Engineer: The target is the LtfC/p132/Gp6 beta-sandwich domain-containing protein from Nymbaxtervirinae.

Target sequence: MMNTSRSWNPEIPWRGLTIYKGQDIDIAFRLRLAQRDDDGRIIARVLWTPPDGTTAYFEAYGKGHAPIQIPCNLDGSQVSTHIERTVLDTIDNGDEFWLWIKTPDTTNGNPKPMTRGPVTRVDPPSA

Starting minibinder sequence: MNITLIEKDGKFEDTDKKIEKLLKEWEKSKLKELNITYKSTFTYPKGDYKIEFTTKYYFKKEEKQ

Predicted structure:
Amino acid sequence: MMNTSRSWNPEIPWRGLTIYKGQDIDIAFRLRLAQRDDDGRIIARVLWTPPDGTTAYFEAYGKGHAPIQIPCNLDGSQVSTHIERTVLDTIDNGDEFWLWIKTPDTTNGNPKPMTRGPVTRVDPPSA
Amino acid sequence: MNITLIEKDGKFEDTDKKIEKLLKEWEKSKLKELNITYKSTFTYPKGDYKIEFTTKYYFKKEEKQ
């Protein structure tokens, strides 16, 4: 039986990513965590800053090709990446993307998904 | 040209249509570059956390006038 380190986590939000043929893209994410009172009501959302030594990468799965993995830059609470059109154009409509994060206190463990979702590919109107 | 679209904690359903409209208008213009920054927030279904999401699209016309 294969190791299922990439198995679905039902608490990971399903978020779509729309991409266009022949263009570069910058993607940036920032996470705010709920603070709750004793009654479970959200009283604040606090910006999450990954610990020093954290790494992150963008990953795209497509049928008929190996997963595409692109490292992210971490700057404070922001996780970001730039994807050149030559790579972006190899991602197909209906592929899945994952944003993975690995904190140093889990260096012997698997990366955790920060978000994931379907890729929608749309041609530019003039193409 | 640089355009910023901001949507609050909510709907992403029409993002493609908004960008497509901008692309159509830009293609008819004489401007050679279009950069679209799309800023949005997304609250997870259980409300445990919120993602602030920024996507920058870089479009350029070919030199083919």
């Amino acid at each position: 039986m294969m190791n299922t380190s990439r198995s679905w986590n039902p608490e990971i939000p399903w978020r779509g990513l729309t991409i266009y043929k022949g263009q570069d893209i910058d993607i940036a994410f920032r996470l705010r965590l709920a603070q709750r009172d004793d009654d479970g009501r959200i009283i604040a959302r606090v910006l999450w800053t990954p610990p020093d030594g954290t790494t992150a990468y963008f990953e795209a799965y497509g049928k008929g090709h190996a997963p595409i993995q692109i490292p992210c830059n971490l700057d404070g609470s922001q996780v970001s990446t730039h994807i050149e059109r030559t790579v972006l154009d190899t991602i197909d409509n209906g592929d899945e993307f994952w944003l993975w994060i690995k904190t140093p206190d889990t260096t012997n463990g698997n990366p955790k998904p920060m978000t994931r979702g379907p890729v929608t590919r749309v041609d530019p109107p003039s193409a | 040209m640089n355009i910023t679209l901001i949507e609050k904690d909510g709907k992403f359903e029409d993002t493609d249509k908004k960008i497509e409209k901008l692309l159509k208008e830009w293609e008819k213009s004489k401007l050679k570059e279009l950069n679209i920054t799309y800023k949005s927030t997304f609250t997870y279904p259980k409300g445990d956390y919120k993602i602030e999401f920024t996507t920058k699209y870089y479009f350029k016309k070919e030199e083919k006038q």

Analyst: Every structure and effect described here rests on a computed prediction of the interface, not on measurement.

Engineer: The first design is Tyr58His. In the binder's third strand, Tyr58 pairs backbones with target Asp24, touches Asp24 and Asp26, and hydrogen-bonds to Asp26. How does binding compare with the start?

Analyst: It is predicted to be comparable. Histidine keeps the backbone pairing and the bond to target Asp26, which probably makes it an adequate stand-in. The starting sequence remains the template, our best design so far and the base for the next substitution.

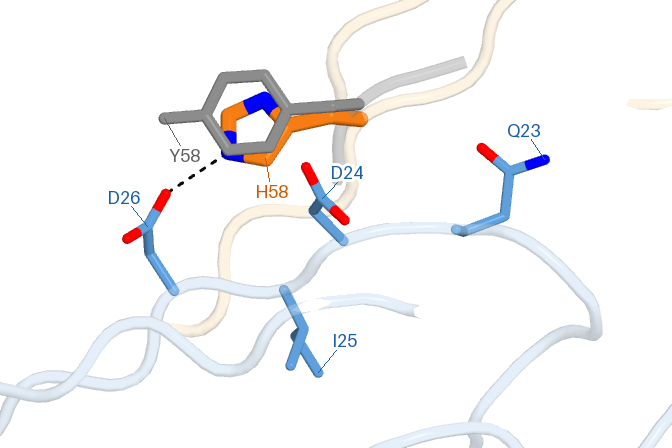
Tyr58His near target Asp24 and Asp26, with the old side chain gray, the new one orange and target residues blue. Only one of the repeated predictions is pictured each time, with dashes for its possible hydrogen bonds; only those that persist from model to model count as bonds in the text.

Engineer: In the same strand, Phe53 lies against target Arg15, Ile27 and Phe29. Is Phe53Arg expected to increase affinity?

Analyst: Yes, an increase is expected, and Arg53 joins the template. It leaves target Arg15, keeps Ile27 and Phe29, and hydrogen-bonds to the Gly16 backbone. Binder Ile51 also gains contact with target Pro13 and Met114. Arginine's long stem probably preserves the nonpolar packing while its tip reaches a backbone carbonyl.

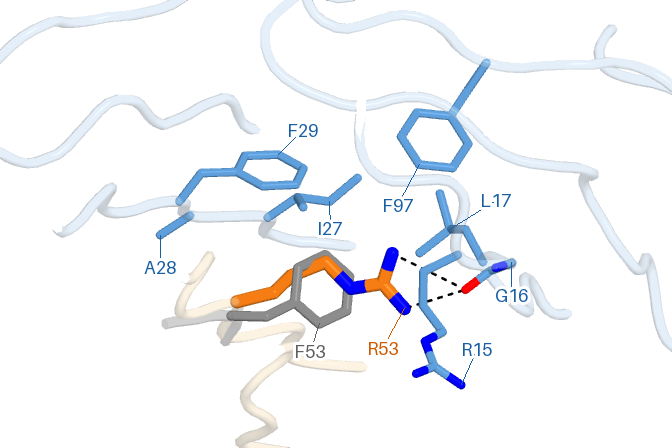
Phe53Arg among target Arg15, Gly16, Ile27 and Phe29.

Engineer: Earlier in that strand, Tyr49 hydrogen-bonds to the target's Glu11 backbone and touches Glu11, Pro13, Leu31 and Leu33. Does binding survive Tyr49Leu intact?

Analyst: Yes, intact in the prediction. Leucine retains only target Leu31, so the ring's other contacts may be dispensable, or offset by shifts such as a new salt bridge from binder Glu7 to target Arg15. The template keeps Tyr49.

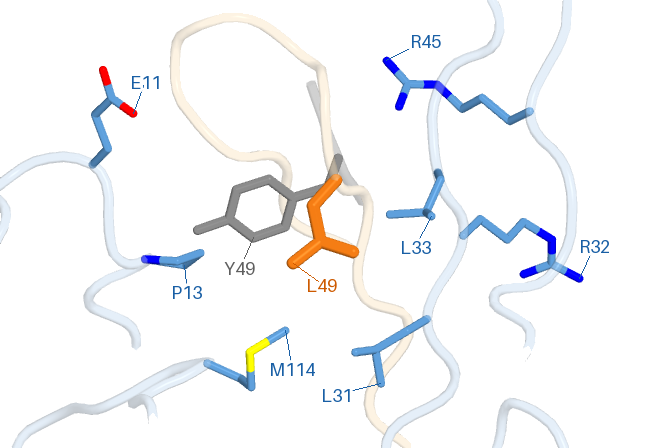
Tyr49Leu beside target Glu11, Pro13, Leu31 and Leu33.

Engineer: Binder Arg53 bonds to the target's Gly16 backbone and rests on Ile27 and Phe29. Following Arg53Lys, how does the design compare with the template?

Analyst: It is predicted to bind worse, so arginine stays. Lysine still reaches target Gly16 and Phe29 but loses Ile27. Positive charge and the hydrogen bond are apparently not enough without arginine's fuller packing.

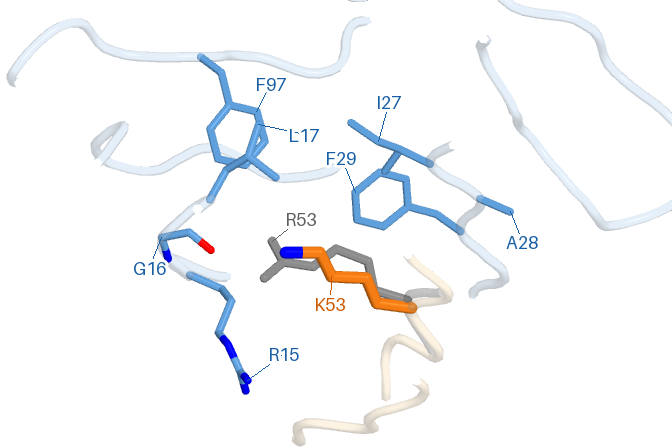
Arg53Lys with target Gly16, Ile27 and Phe29.

Engineer: At the far end of the binder's third strand, Phe59 sits against target Tyr20 and Gln23. Should Phe59Asn raise affinity?

Analyst: No, no change is expected. Asparagine gives up target Tyr20 but stays against Gln23 and hydrogen-bonds to it, plausibly an even trade. The template retains Phe59.

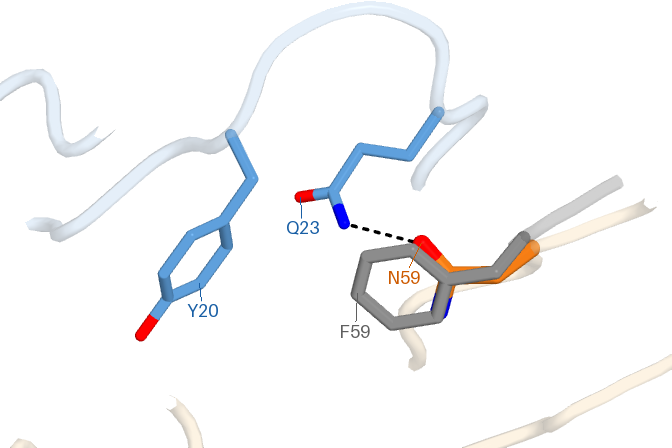
Phe59Asn next to target Tyr20 and Gln23.

Engineer: In the binder's helix, Phe12 touches target Arg15. Does binding withstand Phe12Pro?

Analyst: Yes, modelled binding is about the same, and the template is unchanged. Proline also touches target Arg15. It often disrupts helices, but this position is near the start of the helix, where it is likely easier to accommodate.

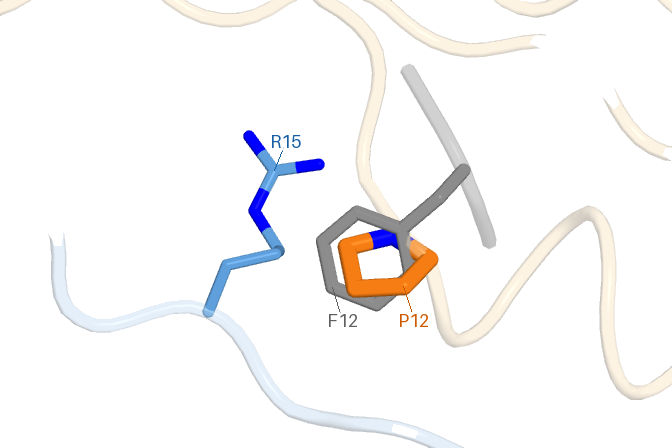
Phe12Pro beside target Arg15.

Engineer: With Phe12Gln replacing that same ring against target Arg15, how does the design compare?

Analyst: It is predicted to bind better, and Gln12 enters the template. Glutamine trades the Arg15 contact for a hydrogen bond to the target's Gly16 backbone. Binder Glu7 also forms a salt bridge with target Arg15, and binder Phe42 meets target Pro13. The gain may come from the amide donating a bond that neither phenylalanine's nor proline's side chain can offer.

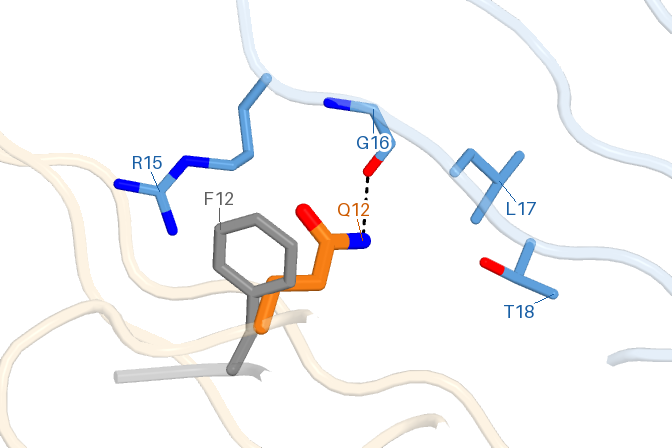
Phe12Gln near target Arg15, Gly16 and Thr18.

Engineer: Farther along the helix, Glu27 touches and hydrogen-bonds to target Ser126. Is Glu27Lys expected to strengthen binding?

Analyst: No, it is expected to stay level, so Glu27 remains. Lysine bonds to the target's Pro125 backbone and lies against Ser126 and Ala127. This end of the target chain seems to accept either charge.

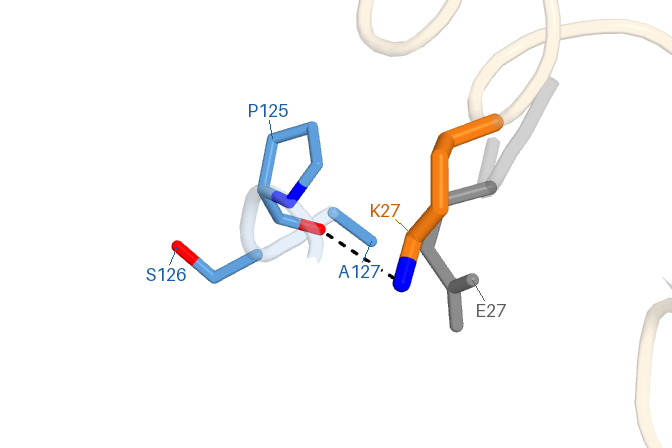
Glu27Lys alongside target Pro125, Ser126 and Ala127.

Engineer: Lys24, also in the helix, only grazes target Pro125. Does binding survive Lys24Arg?

Analyst: Yes, it is predicted to hold without improving. Arginine finds no lasting contact with the target, and there is probably little to lose here. The template keeps lysine.

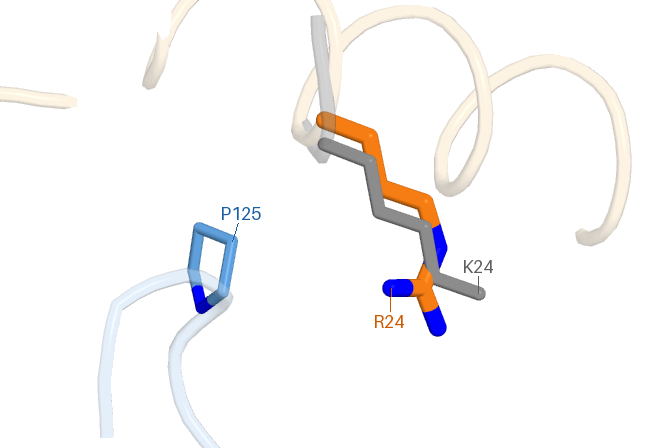
Lys24Arg near target Pro125.

Engineer: Lys24Gln removes the charge from that same residue at the edge of target Pro125. How does it compare with the template?

Analyst: Computed binding is comparable, and Lys24 again stays. Glutamine makes no stable target contact, and binder Leu23 loses its touch on target Pro125, suggesting that this patch contributes little.

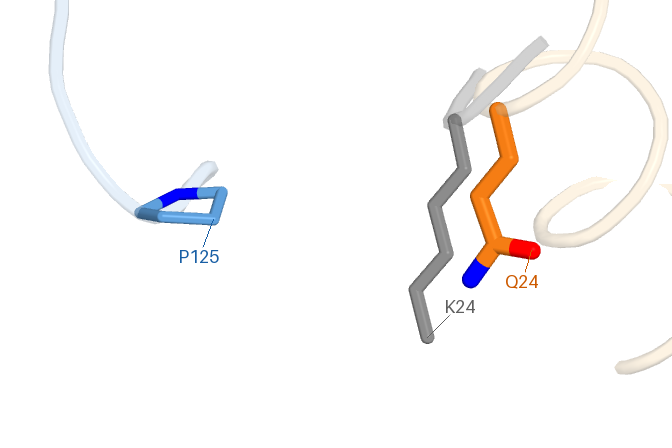
Lys24Gln near target Pro125.

Engineer: Now that the template carries Gln12, consider Arg53Lys again, with arginine still meeting target Gly16, Ile27 and Phe29. Is higher affinity expected?

Analyst: No, a decrease is expected, and Arg53 stays. Lysine again keeps target Gly16 and Phe29 but loses Ile27. Among other shifts, binder Ile51 leaves target Met114. The repeated result supports the inference that packing matters alongside the hydrogen bond.

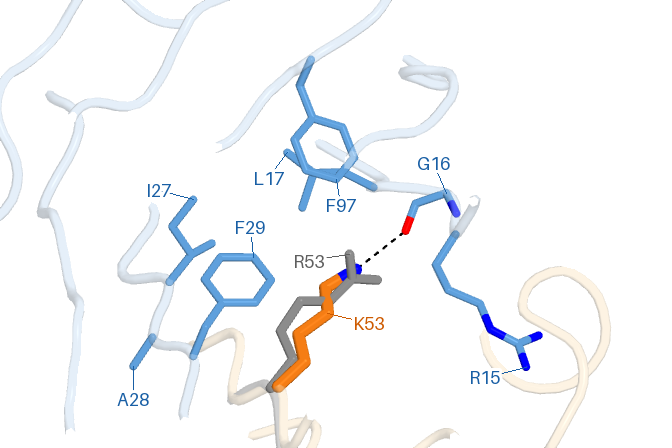
Arg53Lys among target Gly16, Leu17, Ile27 and Phe29.

Engineer: Back at binder Phe59, which rests on target Tyr20 and Gln23, does binding come through Phe59Asp intact?

Analyst: No, it weakens in the prediction, so Phe59 stays. Aspartate touches and hydrogen-bonds to target Gln23, just as the tolerated asparagine does in an earlier template. Its negative charge may be the difference, since this end of the strand runs beside target Asp24 and Asp26. The salt bridge from binder Glu7 to target Arg15 also disappears.

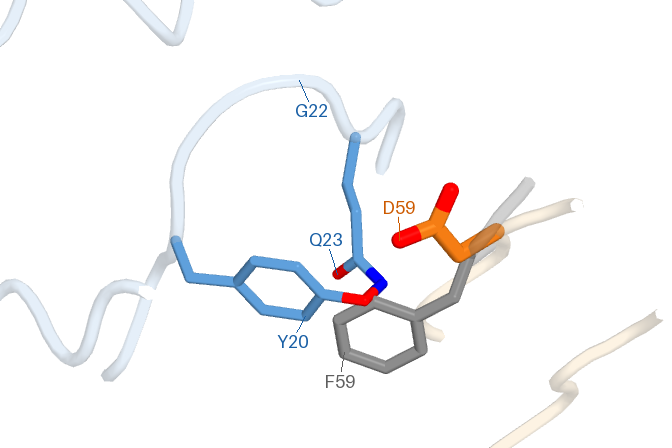
Phe59Asp with target Tyr20, Gly22 and Gln23.

Engineer: In the binder's second strand, Phe42 leans on target Pro13 and Arg15. How does the design fare following Phe42Met?

Analyst: It is predicted to bind comparably. Methionine reaches both residues, so a flexible nonpolar chain appears to serve as well as a ring. The template keeps Phe42.

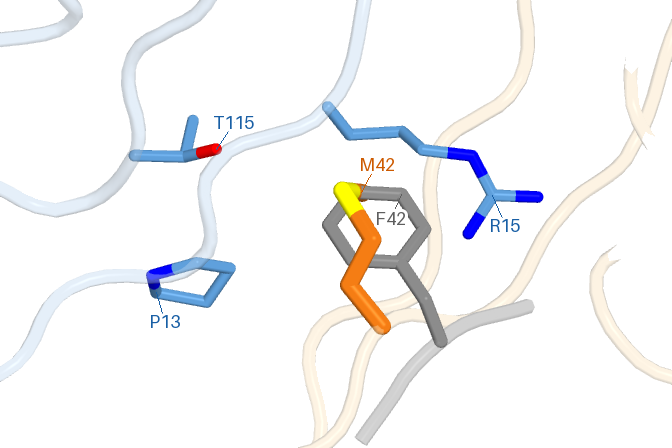
Phe42Met beside target Pro13, Arg15 and Thr115.

Engineer: Phe59Gly removes the binder side chain lying against target Tyr20 and Gln23. Should affinity rise?

Analyst: No, it is expected to fall, and the template is unchanged. Glycine only brushes target Gln23. It offers neither phenylalanine's packing nor asparagine's side-chain hydrogen bond, and its flexibility may also loosen the strand.

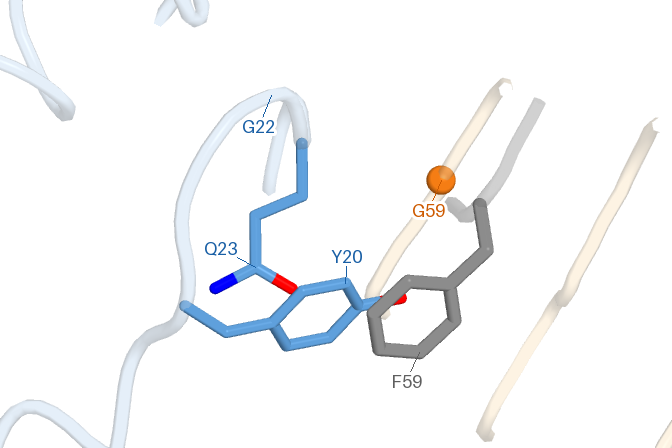
Phe59Gly near target Tyr20, Gly22 and Gln23.

Engineer: Arg53Asn shortens the binder side chain that spans target Gly16, Ile27 and Phe29. Does binding survive intact?

Analyst: No, predicted binding weakens, so Arg53 remains. Asparagine touches target Phe29 and bonds to the Ala28 backbone, but loses Gly16 and Ile27. It is probably too short to cover the same ground.

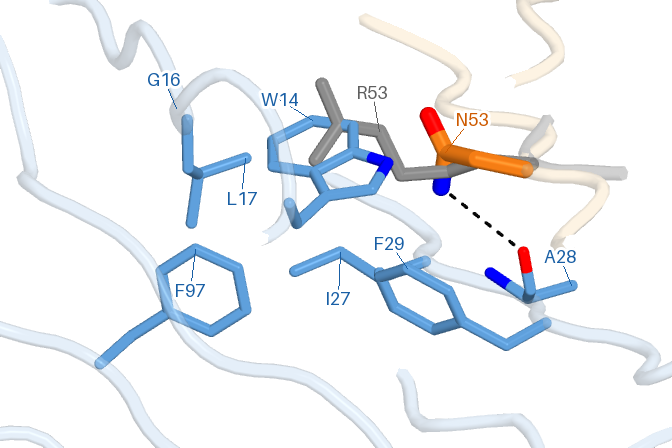
Arg53Asn among target Gly16, Ile27, Ala28 and Phe29.

Engineer: In the loop before the binder's third strand, Gly47 hydrogen-bonds through its backbone to target Arg45. How does Gly47Asp compare with the template?

Analyst: Modelled binding is comparable, and Gly47 stays. Aspartate keeps the backbone bond but forms no salt bridge with the nearby target arginines, which may be why its charge adds nothing.

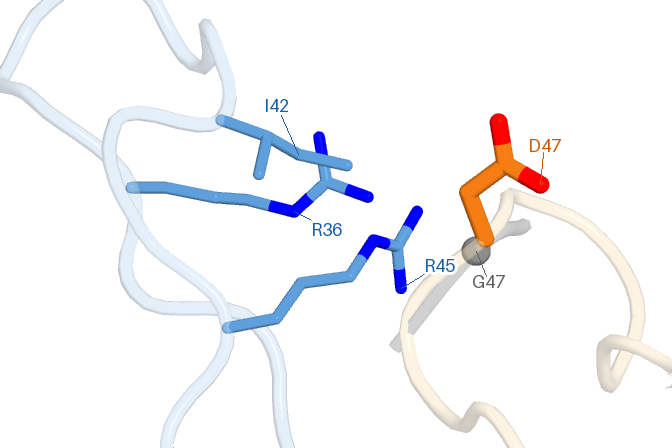
Gly47Asp near target Arg36, Ile42 and Arg45.

Engineer: Its loop neighbour Lys46 makes a backbone hydrogen bond to target Arg36. Is Lys46Tyr expected to increase affinity?

Analyst: No change is expected. Tyrosine makes the same backbone bond, which presumably depends little on the side chain. The template retains Lys46.

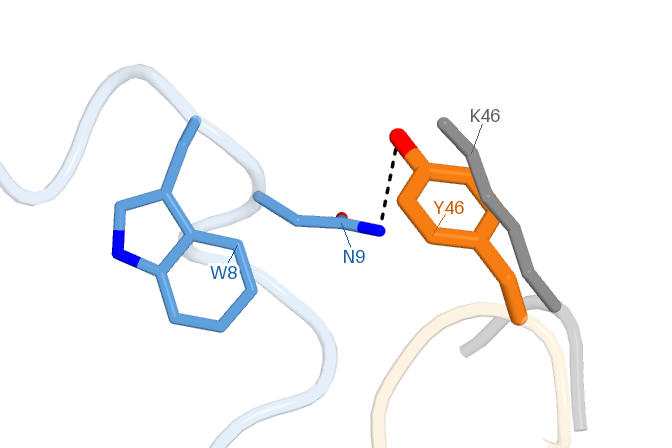
Lys46Tyr with target Trp8 and Asn9.

Engineer: Tyr38, in the binder's second strand, has no persistent contact with the target. Does binding hold up after Tyr38Arg?

Analyst: Yes, and it is predicted to improve, so Arg38 joins the template. Arginine only skims target Thr18, too little to explain the gain. Elsewhere, binder Asp16 settles against target Thr18, binder Arg53 reaches target Leu17, and binder Asp9 replaces Glu7 in the salt bridge to target Arg15. The benefit may therefore be indirect.

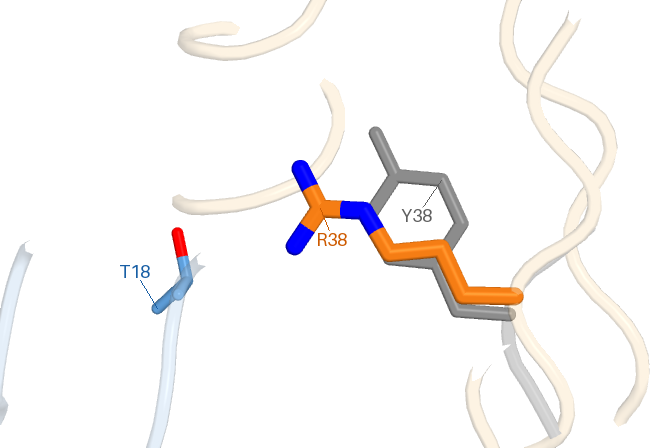
Tyr38Arg near target Thr18.

Engineer: Binder Tyr58 now touches target Asp24 and Asp26 and hydrogen-bonds to Asp26. Following Tyr58Met, how does binding compare?

Analyst: It is predicted to be about the same, so Tyr58 stays. Methionine loses target Asp26 but lies against Asp24 and Ile25, and that packing may make up for the missing bond.

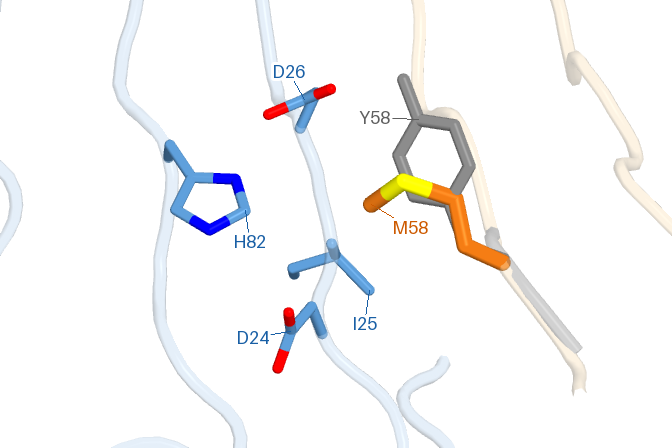
Tyr58Met beside target Asp24, Ile25 and Asp26.

Engineer: Which design is best overall?

Analyst: The template carrying Phe12Gln, Tyr38Arg and Phe53Arg. It is predicted to bind far better than the start, and its interface is modelled with confidence.

Its sequence is: MNITLIEKDGKQEDTDKKIEKLLKEWEKSKLKELNITRKSTFTYPKGDYKIERTTKYYFKKEEKQ

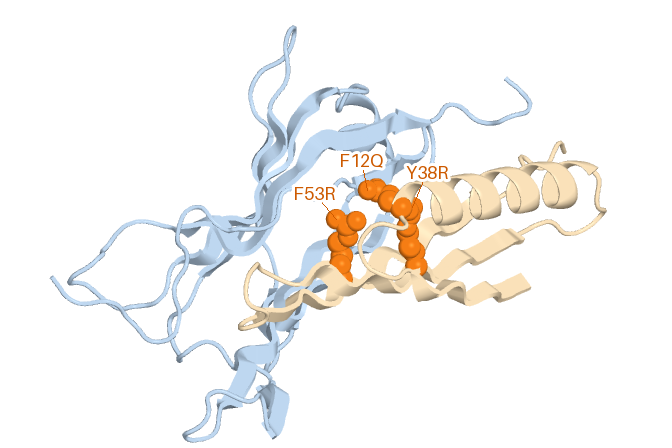
The whole final complex, with the target pale blue, the binder pale orange, and binder Gln12, Arg38 and Arg53 as orange spheres.

Engineer: What does this target want from a binder?

Analyst: The predictions favor a strand laid along the target's own, with binder Asp48, Lys50, Glu52, Thr54 and Lys56 pairing backbones with the stretch from target Ala34 to Asp26. Binder Asp48 and Glu52 add salt bridges to target arginines, while binder Ile51, Thr55 and Tyr57 cover nonpolar surface. These positions are not varied, so their importance is inferred from the structure.

Among the varied positions, the predictions favor hydrogen-bond donors that reach the target's Gly16 backbone: glutamine at binder position 12, and arginine at 53, which also lies against target Leu17, Ile27 and Phe29. Arginine is favored at 38, perhaps indirectly. Position 59 suits either a ring against target Tyr20 or a neutral amide bonded to target Gln23.

Binder positions 24, 27, 42, 46, 47, 49 and 58 tolerate the substitutions tried, with no predicted gain. The choices to avoid, according to the predictions, are lysine or asparagine at 53 and aspartate or glycine at 59.